Substitutions in a minibinder against ribosomal protein bS6

Target, small ribosomal subunit protein bS6 from Katanobacteria: MKKYELMLIANIDLGEQGAKDFFVSVKDMIQKMEGAIVREDYWGKRKFAYEIKGKSEGFYSVLEVTLESASLADLKTKLNRTSGVVRYLITALAK

Starting binder, a helical design of 77 residues: QSRFEVLAIFIAMQDEFDENYEGFDEEFDRFEEEIDESEEEPSDEELDRRMLEFFREFAKRHGVDPEIMERFEALLQ

In silico complex, binder last:
């Protein structure tokens, strides 16, 4: 188990409730991989300093999670297939 | 710059490079694995430095227009 920081940007078109539901689904994905959610910091709707995938706004959340490093590729694959994700960034946080 | 703004700029850089340069995704995955294997606990400042260094080195090796890197680095100031 290692710690990771995951920034998620949900599509503005989901609306706030849709974005929150989406963030719950990501937490569920992590828990199903036997990971844990250590901390969640929901930032809400934010304007980007630069356009991302043709959008100037999105819903942001930052998660601190624990996950087996072997499961990281599967998580990335699932996020890449999720249409509500504008983008994500995963960084390793060594203990 | 807040931590949130720095992360948002890195995500924009990731999007730009992934959209326009073959092999970026594989190299970025390898970069993340190297941080993961180090078992060091990087400070936010150290992580930002390593992330920026990765983009700079990728841009040099792949002939990315220097103006693109200049724009992103200006946003980080």
């Amino acid at each position: 188990m290692k710690k990771y920081e995951l920034m998620l940007i949900a599509n503005i078109d989901l609306g706030e409730q849709g974005a929150k539901d989406f963030f719950v689904s990501v937490k569920d994905m992590i828990q199903k991989m036997e990971g844990a959610i250590v901390r969640e910091d929901y930032w809400g709707k934010r304007k980007f300093a630069y356009e991302i995938k043709g959008k100037s706004e999105g819903f942001y959340s930052v998660l601190e999670v624990t996950l087996e490093s072997a499961s990281l590729a599967d998580l990335k694959t699932k996020l890449n297939r999720t249409s509500g994700v504008v983008r994500y960034l995963i960084t390793a946080l060594a203990k | 710059q807040s931590r949130f703004e720095v992360l948002a700029i890195f995500i924009a850089m990731q999007d730009e490079f992934d959209e326009n340069y073959e092999g970026f995704d594989e190299e970025f995955d390898r970069f993340e694995e190297e941080i993961d294997e180090s078992e060091e606990e990087p400070s936010d400042e150290e992580l930002d430095r390593r992330m920026l260094e990765f983009f700079r080195e990728f841009a040099k090796r792949h002939g990315v227009d220097p103006e693109i890197m200049e724009r992103f680095e200006a946003l980080l100031q």

The site lies mainly on the target's β-strands, which present Met7, Ile9, Trp43, Tyr60, Val62, Leu89 and Thr91 among charged residues such as Lys2, Glu5, Asp41, Arg46 and Arg87. The loop from Phe48 to Ile52 and the C-terminal tail border it. All structures and binding effects here are computed, and none is measured. Each step is compared with the working design, the best so far, which is initially the starting binder and has no reliably modelled position on the target.

Should the binder carry F4L/I11L/E16Y/E19R, its affinity is predicted to fall. These first-helix substitutions reshape two hydrophobic side chains and replace two acids. Neither version docks convincingly, so no contact can explain the loss.

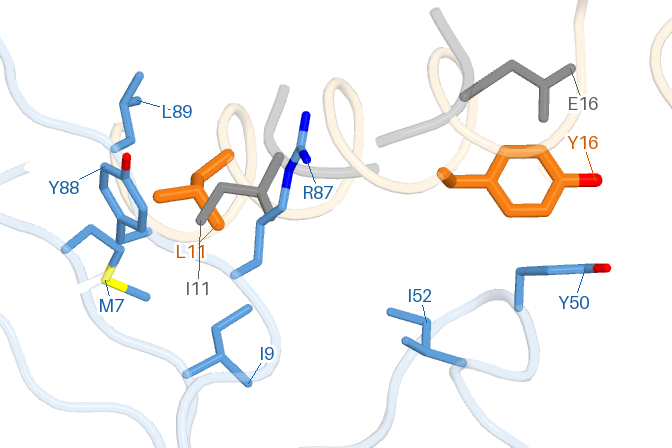
I11L and E16Y near target Met7, Tyr50 and Leu89, with old side chains gray, new ones orange and target residues blue. Here and below, any dashes link polar atoms that lie close in one sampled model; the discussion ignores those that don't recur across predictions.

Predicted binding after A8L/L47Q is about unchanged. The first helix gains hydrophobic bulk and the third trades a leucine for a polar amide, but the placement stays uncertain, and we keep the starting design.

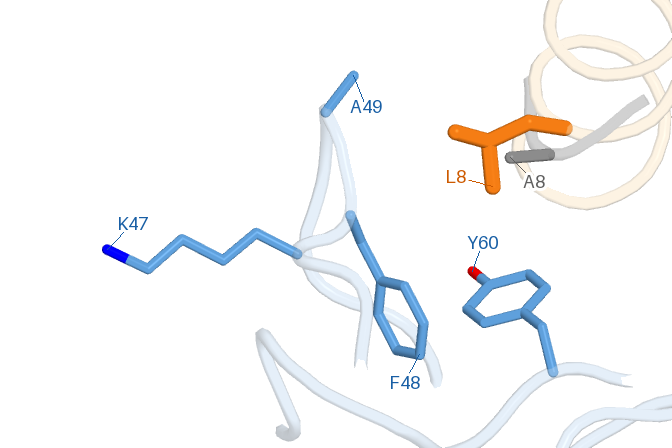
A8L with target Phe48, Ala49 and Tyr60.

A8R/D29M/E37R/E40R is expected to weaken the complex. Removing three acids and adding three arginines makes this acidic binder considerably less negative, yet produces no well-defined binding mode.

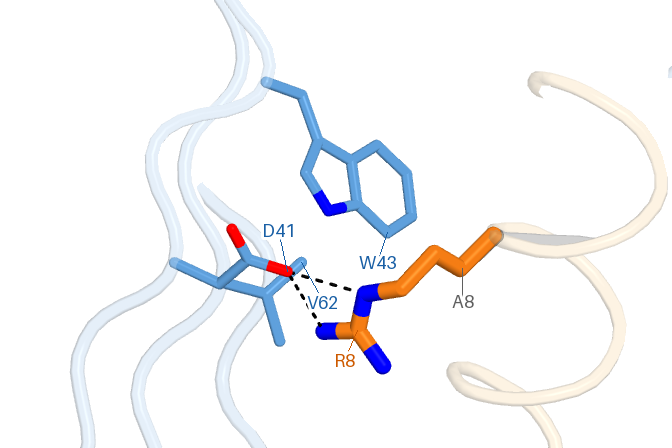
A8R with target Asp41, Trp43 and Val62, the old binder superposed on the new pose.

Following R3Q/F72H, the complex shows impaired binding in the model. The binder gives up a positive charge in its first helix and a hydrophobic ring in its fourth. Without a trustworthy pose, we cannot say which matters.

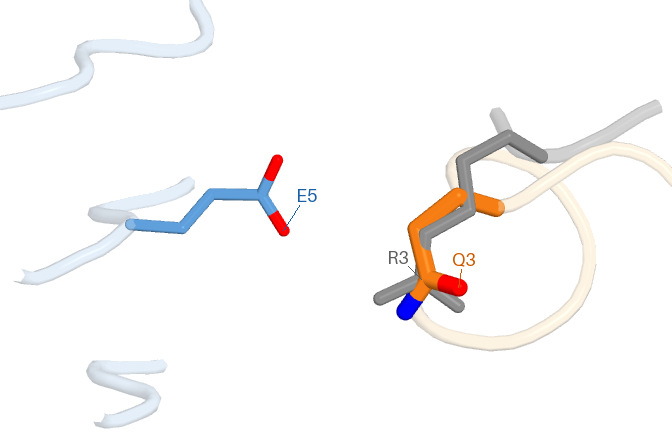
R3Q with target Glu5.

For the A12V/E41L/L47Y/R71V variant, predicted binding deteriorates. Two charged residues become hydrophobic and two nonpolar ones grow, but the extra apolar surface finds no definite place on the target.

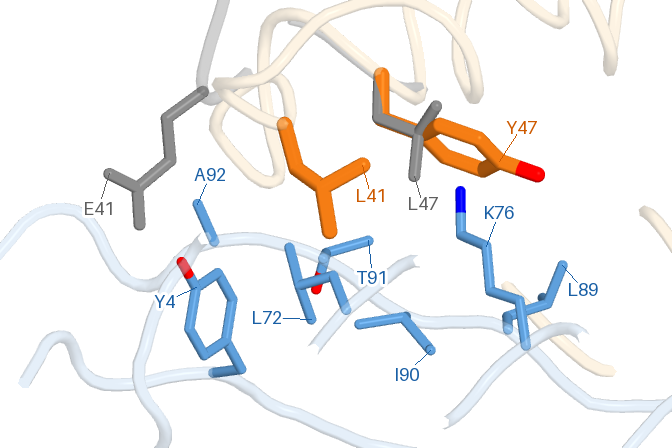
E41L and L47Y with target Tyr4, Leu72 and Thr91, the old binder superposed on the new pose.

If the binder carries I35V/L47Y, its computed affinity falls. Tyrosine at position 47 has now appeared in two losing combinations, here beside a small trim to the second helix. It is never tested alone, and the docking remains unresolved.

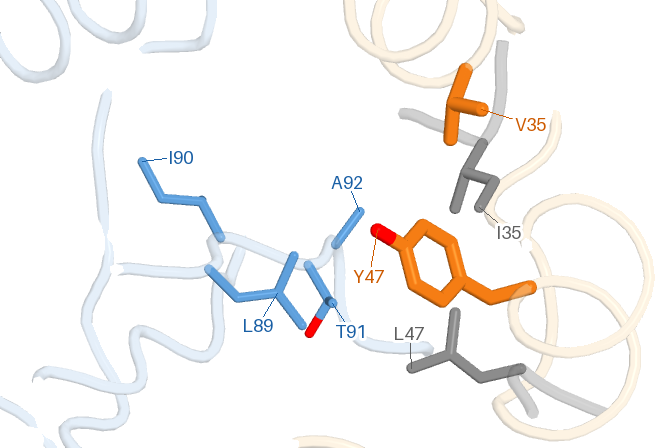
L47Y and I35V with target Leu89 through Ala92.

Modelled binding after F4H/F10D/R71H is reduced. Two first-helix phenylalanines become polar, which could cost packing within the binder or against the target. The structures are too uncertain to distinguish these possibilities.

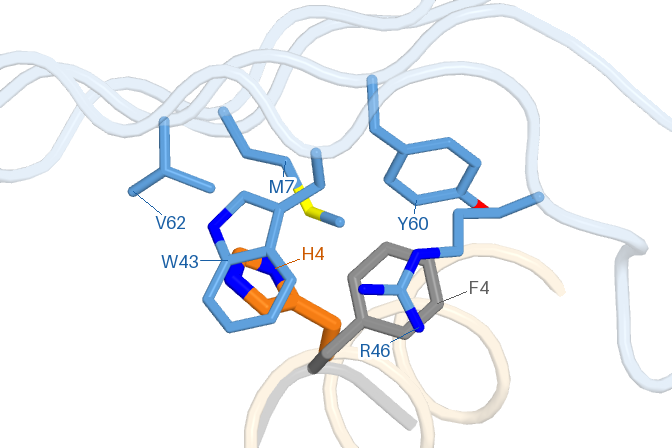
F4H with target Met7, Trp43 and Tyr60.

We can expect R3M/I11T/E40D/L47K to weaken the complex. Binder Ile11 and Leu47 become polar while Arg3 loses its charge. There is again no dependable interface to interpret, and the starting sequence remains the working design.

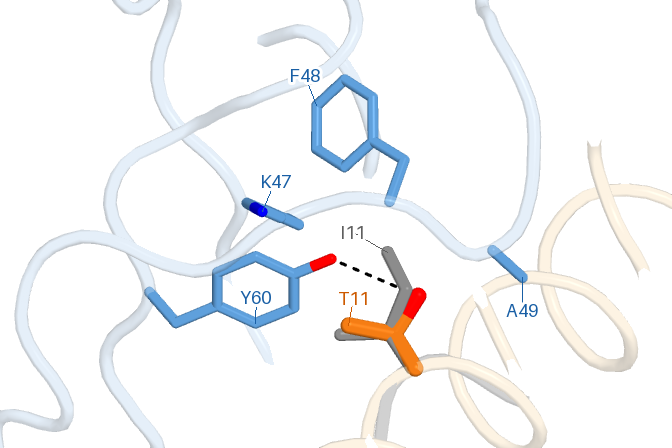
I11T with target Phe48, Ala49 and Tyr60, the old binder superposed on the new pose.

Following E16Y/E32L, the complex shows improved predicted binding, and this becomes the working design. The binder now takes a defined pose, with its Tyr16 grazing target Tyr50 and its Leu32 just reaching target Leu89, Ile90 and Thr91. Such light contacts hardly explain the gain, though removing two carboxylates may make it cheaper to bring those surfaces together. E16Y also belonged to the first, losing step, so it is no guarantee of improvement, and neither substitution can be credited separately.

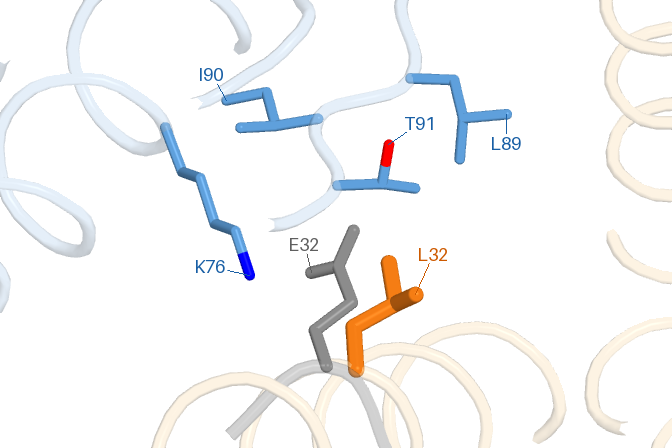
E32L with target Leu89, Ile90 and Thr91.

For R3N/F28Q/D36F/L47E, predicted binding worsens, and the defined pose is lost. In the working design, binder Arg3 pairs with target Glu5, while binder Phe28 and Leu47 rest on target Leu89 and Thr91, respectively. Binder Asp36 forms a salt bridge and a backbone hydrogen bond with target Lys2, and hydrogen-bonds and packs with target Tyr4. The variant removes the charges from those pairs and makes the packing residues polar, which plausibly undermines several parts of the interface at once.

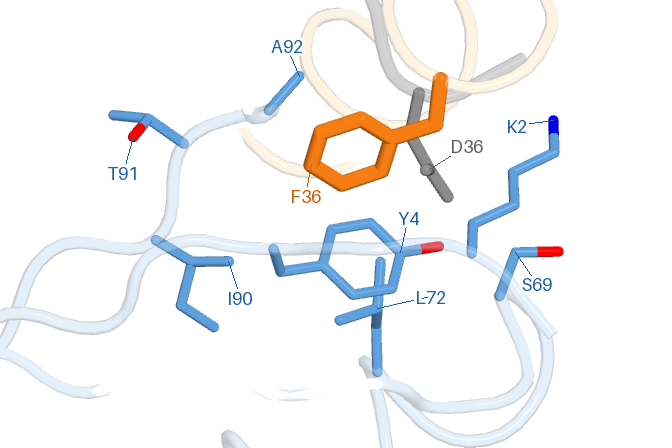
D36F with target Lys2, Tyr4 and Ala92.

Should the binder carry L7R/D18E, its affinity is expected to fall. Binder Arg7 keeps the leucine's packing on target Met7 and adds a salt bridge to target Glu5 and a hydrogen bond to target Thr91. Binder Glu18 retains the aspartate's salt bridge to target Arg87 but no longer packs against it. That lost packing, or the cost of desolvating an arginine beside methionine, may outweigh the new bonds. A richer set of contacts need not mean a better design.

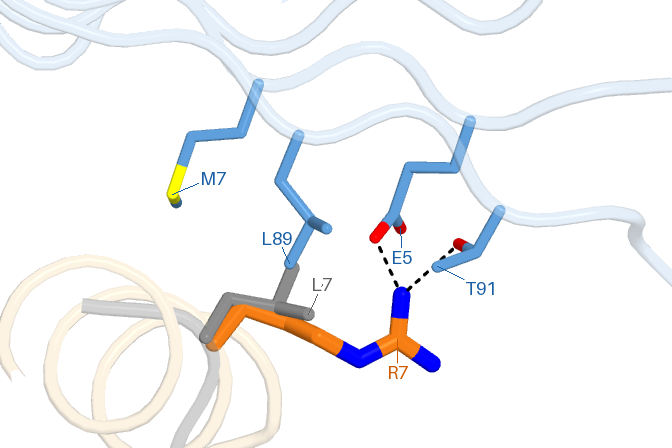
L7R with target Glu5, Met7 and Thr91.

Computed binding after F4V/A12E is essentially unchanged, and the pair is not kept. Binder Phe4 lies against target Met7, Trp43 and Tyr60, whereas the smaller valine meets Trp43 and Val62. Replacing binder Ala12 trades packing on target Ile52 for a salt bridge to Arg46, packing on Phe48 and Ala49, and hydrogen bonds with Ala49, Tyr50 and Tyr60. Binder Asp15 meanwhile loses its hydrogen bond to the backbone of target Lys53. The gains and losses may simply cancel.

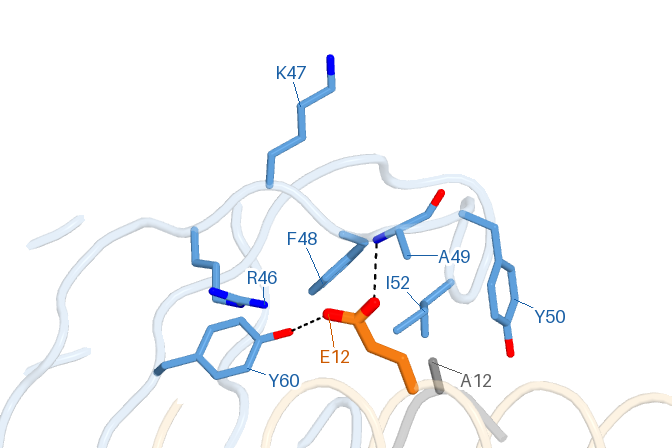
A12E with target Arg46, Ala49, Tyr50 and Tyr60.

F4R/L7R/D18E/D36E is expected to weaken the complex severely, and it leaves no credible pose. It repeats the unfavorable L7R/D18E pair, replaces the binder's ring against target Met7, Trp43 and Tyr60 with a charge, and lengthens the acid facing target Lys2. Arginines at binder positions 3, 4 and 7 could crowd too much charge together, but no single substitution is isolated.

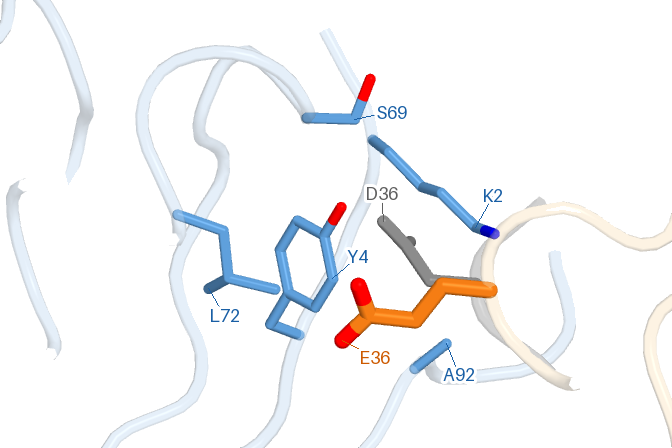
D36E with target Lys2, Tyr4 and Ala92.

Following I11D/L32F, predicted binding is greatly impaired, and the docking again becomes uncertain. Binder Ile11 normally nestles among target Met7, Ile9, Arg87 and Leu89. Aspartate would bring a carboxylate into this largely hydrophobic patch, a likely penalty even with the arginine nearby. The bulkier residue at binder position 32, where leucine only skims the target strand, may also contribute.

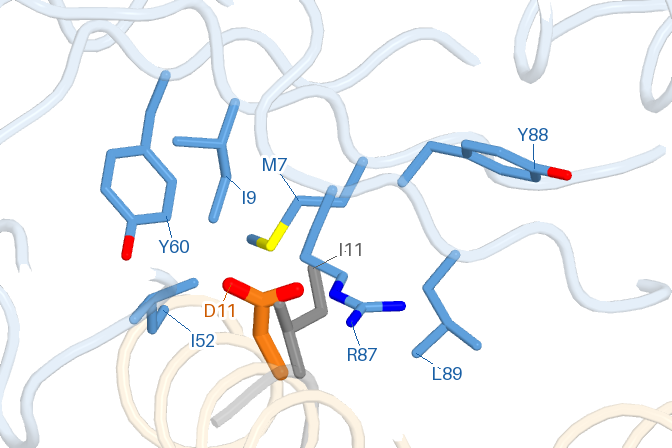
I11D with target Met7, Ile9, Arg87 and Leu89, the variant superposed on the earlier design's pose.

For R3N/F4Y/I11F/F72L, modelled binding deteriorates sharply, with no settled pose. The binder loses the charge that pairs with target Glu5 and the ring that packs on target Tyr50, while position 4 gains a hydroxyl. Phenylalanine keeps binder position 11 hydrophobic but may fit poorly where isoleucine sits. Any of these could be responsible.

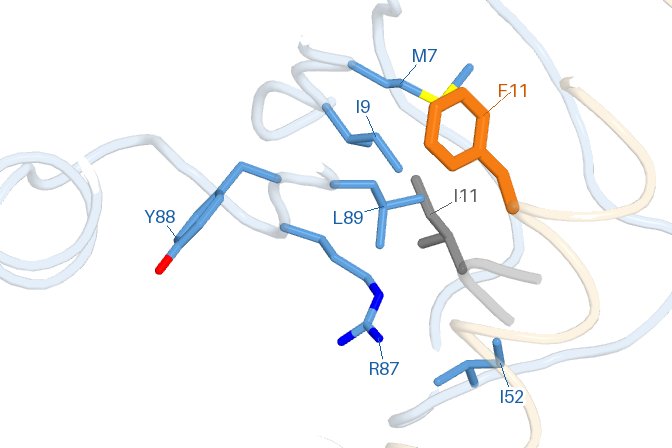
I11F with target Met7, Ile9 and Leu89.

With D36E/E41Q/I68V, the binder's affinity is predicted to rise, and all three are carried forward. Binder Glu36 preserves the aspartate's interactions with target Lys2 and Tyr4 and also packs on target Ala92, presumably through its longer reach. Binder Gln41 gives up the glutamate's contact with Lys2, including the salt bridge, and lies against target Leu93 as well as Ala94. Neither residue at binder position 68 touches the target consistently at this stage. Better packing along the target's tail is a reasonable explanation, and the earlier setback involving D36E evidently does not rule it out.

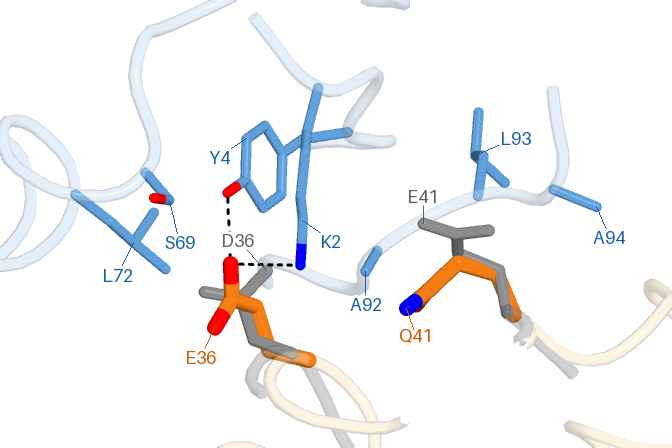
D36E and E41Q with target Lys2, Tyr4 and Ala92 through Ala94.

Predicted binding after D44P/L75R is greatly improved, giving a new working design. The direct contacts do not explain it: before and after, binder position 44 only brushes target Leu93, and position 75 only brushes target Ala49 and Tyr50. Elsewhere, binder Pro42 gains a backbone-to-backbone hydrogen bond with target Ala94, binder Leu47 packs on target Leu93, and binder Leu7 reaches target Val62, while binder Ala8 leaves target Tyr60. Proline often suits the start of a helix, so it may steady the third helix beside the target's tail, although its effect cannot be separated from the arginine's.

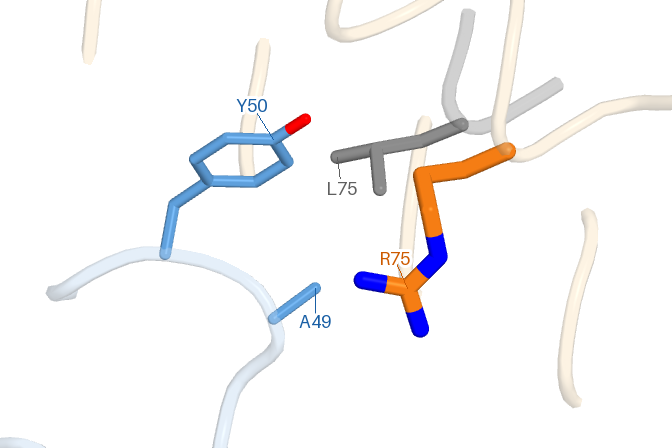
L75R with target Ala49 and Tyr50.

F4R/L7Q/F10I/A12S is expected to strengthen the complex, and the set is retained. Binder Arg4 keeps the phenylalanine's packing on target Trp43, gives up that on Met7, Arg46 and Tyr60, and forms a salt bridge with target Asp41, despite the nearby like charge of Arg46. Binder Gln7 still packs on target Met7, exchanges Val62 for Trp43, and hydrogen-bonds to target Glu5, which the leucine could only lean against. Both appear suited to a surface where hydrophobic and acidic groups adjoin. F4R fared badly in a set containing Arg7, so a neutral neighbor may matter.

In the same variant, binder Ile10 stays marginal to target Leu89, and binder Ser12 only skims target Ala49 and Tyr60, where the alanine packed on Tyr50. Binder Tyr16 now packs on that tyrosine, binder Gln14 hydrogen-bonds to the backbone of target Tyr88, and binder Glu19 switches its salt bridge from target Lys53 to Arg87. Binder Asp15 also lets go of Lys53, and binder Glu36 leaves target Leu72. The gain belongs to this rearrangement as a whole.

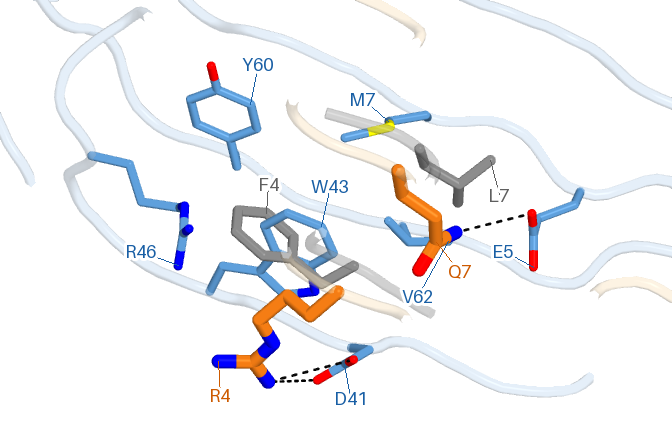
F4R and L7Q with target Glu5, Met7, Asp41, Trp43 and Arg46.

This is the best design overall, with a confidently modelled interface and far better predicted binding than the start. It combines E16Y/E32L, D36E/E41Q/I68V, D44P/L75R and F4R/L7Q/F10I/A12S.

Its sequence is: QSRREVQAIIISMQDYFDENYEGFDEEFDRFLEEIEESEEQPSPEELDRRMLEFFREFAKRHGVDPEVMERFEARLQ

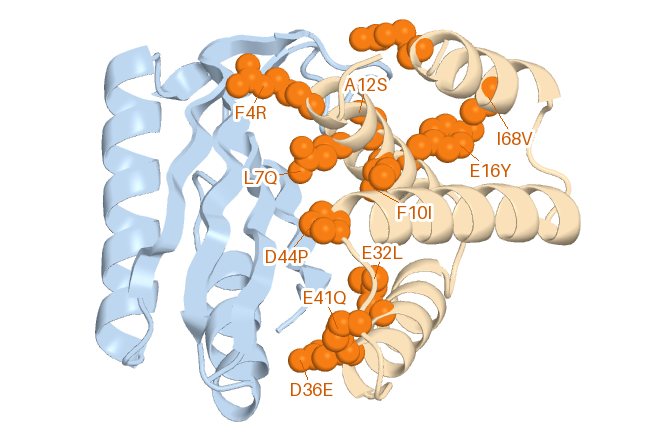
The complete final complex, with the target pale blue, the binder pale orange and side chains that differ from the start as orange spheres.

The predictions favor hydrophobic packing across the target's sheet. Binder Ile11 sits among target Met7, Ile9, Arg87, Tyr88 and Leu89, binder Phe28 also covers Leu89, and binder Leu47 and Met51 cover target Thr91. At the target's loop, binder Tyr16, Val68, Arg71 and Phe72 gather around Tyr50, with Arg71 hydrogen-bonding to the backbone of Ala49. At its tail, binder Pro44 and Gln41 pack on Leu93 and Ala94, respectively.

Around that packing, the models favor matched polar groups. Binder Arg3 and Gln7 address target Glu5, binder Arg4 reaches target Asp41 while packing on Trp43, and binder Glu5 pairs with target Arg46. The binder's acids at 15, 18 and 19 surround target Arg87, and its Glu36 engages target Lys2 and Tyr4.

The predictions argue against replacing binder Ile11 or Arg3, against the L7R/D18E pair, and against stripping out several packing residues and charge pairs together. These cautions rest on combined substitutions, so they are less certain for any one position. Extra salt bridges alone do not reliably improve predicted binding; the favored design places them around a hydrophobic center that stays intact.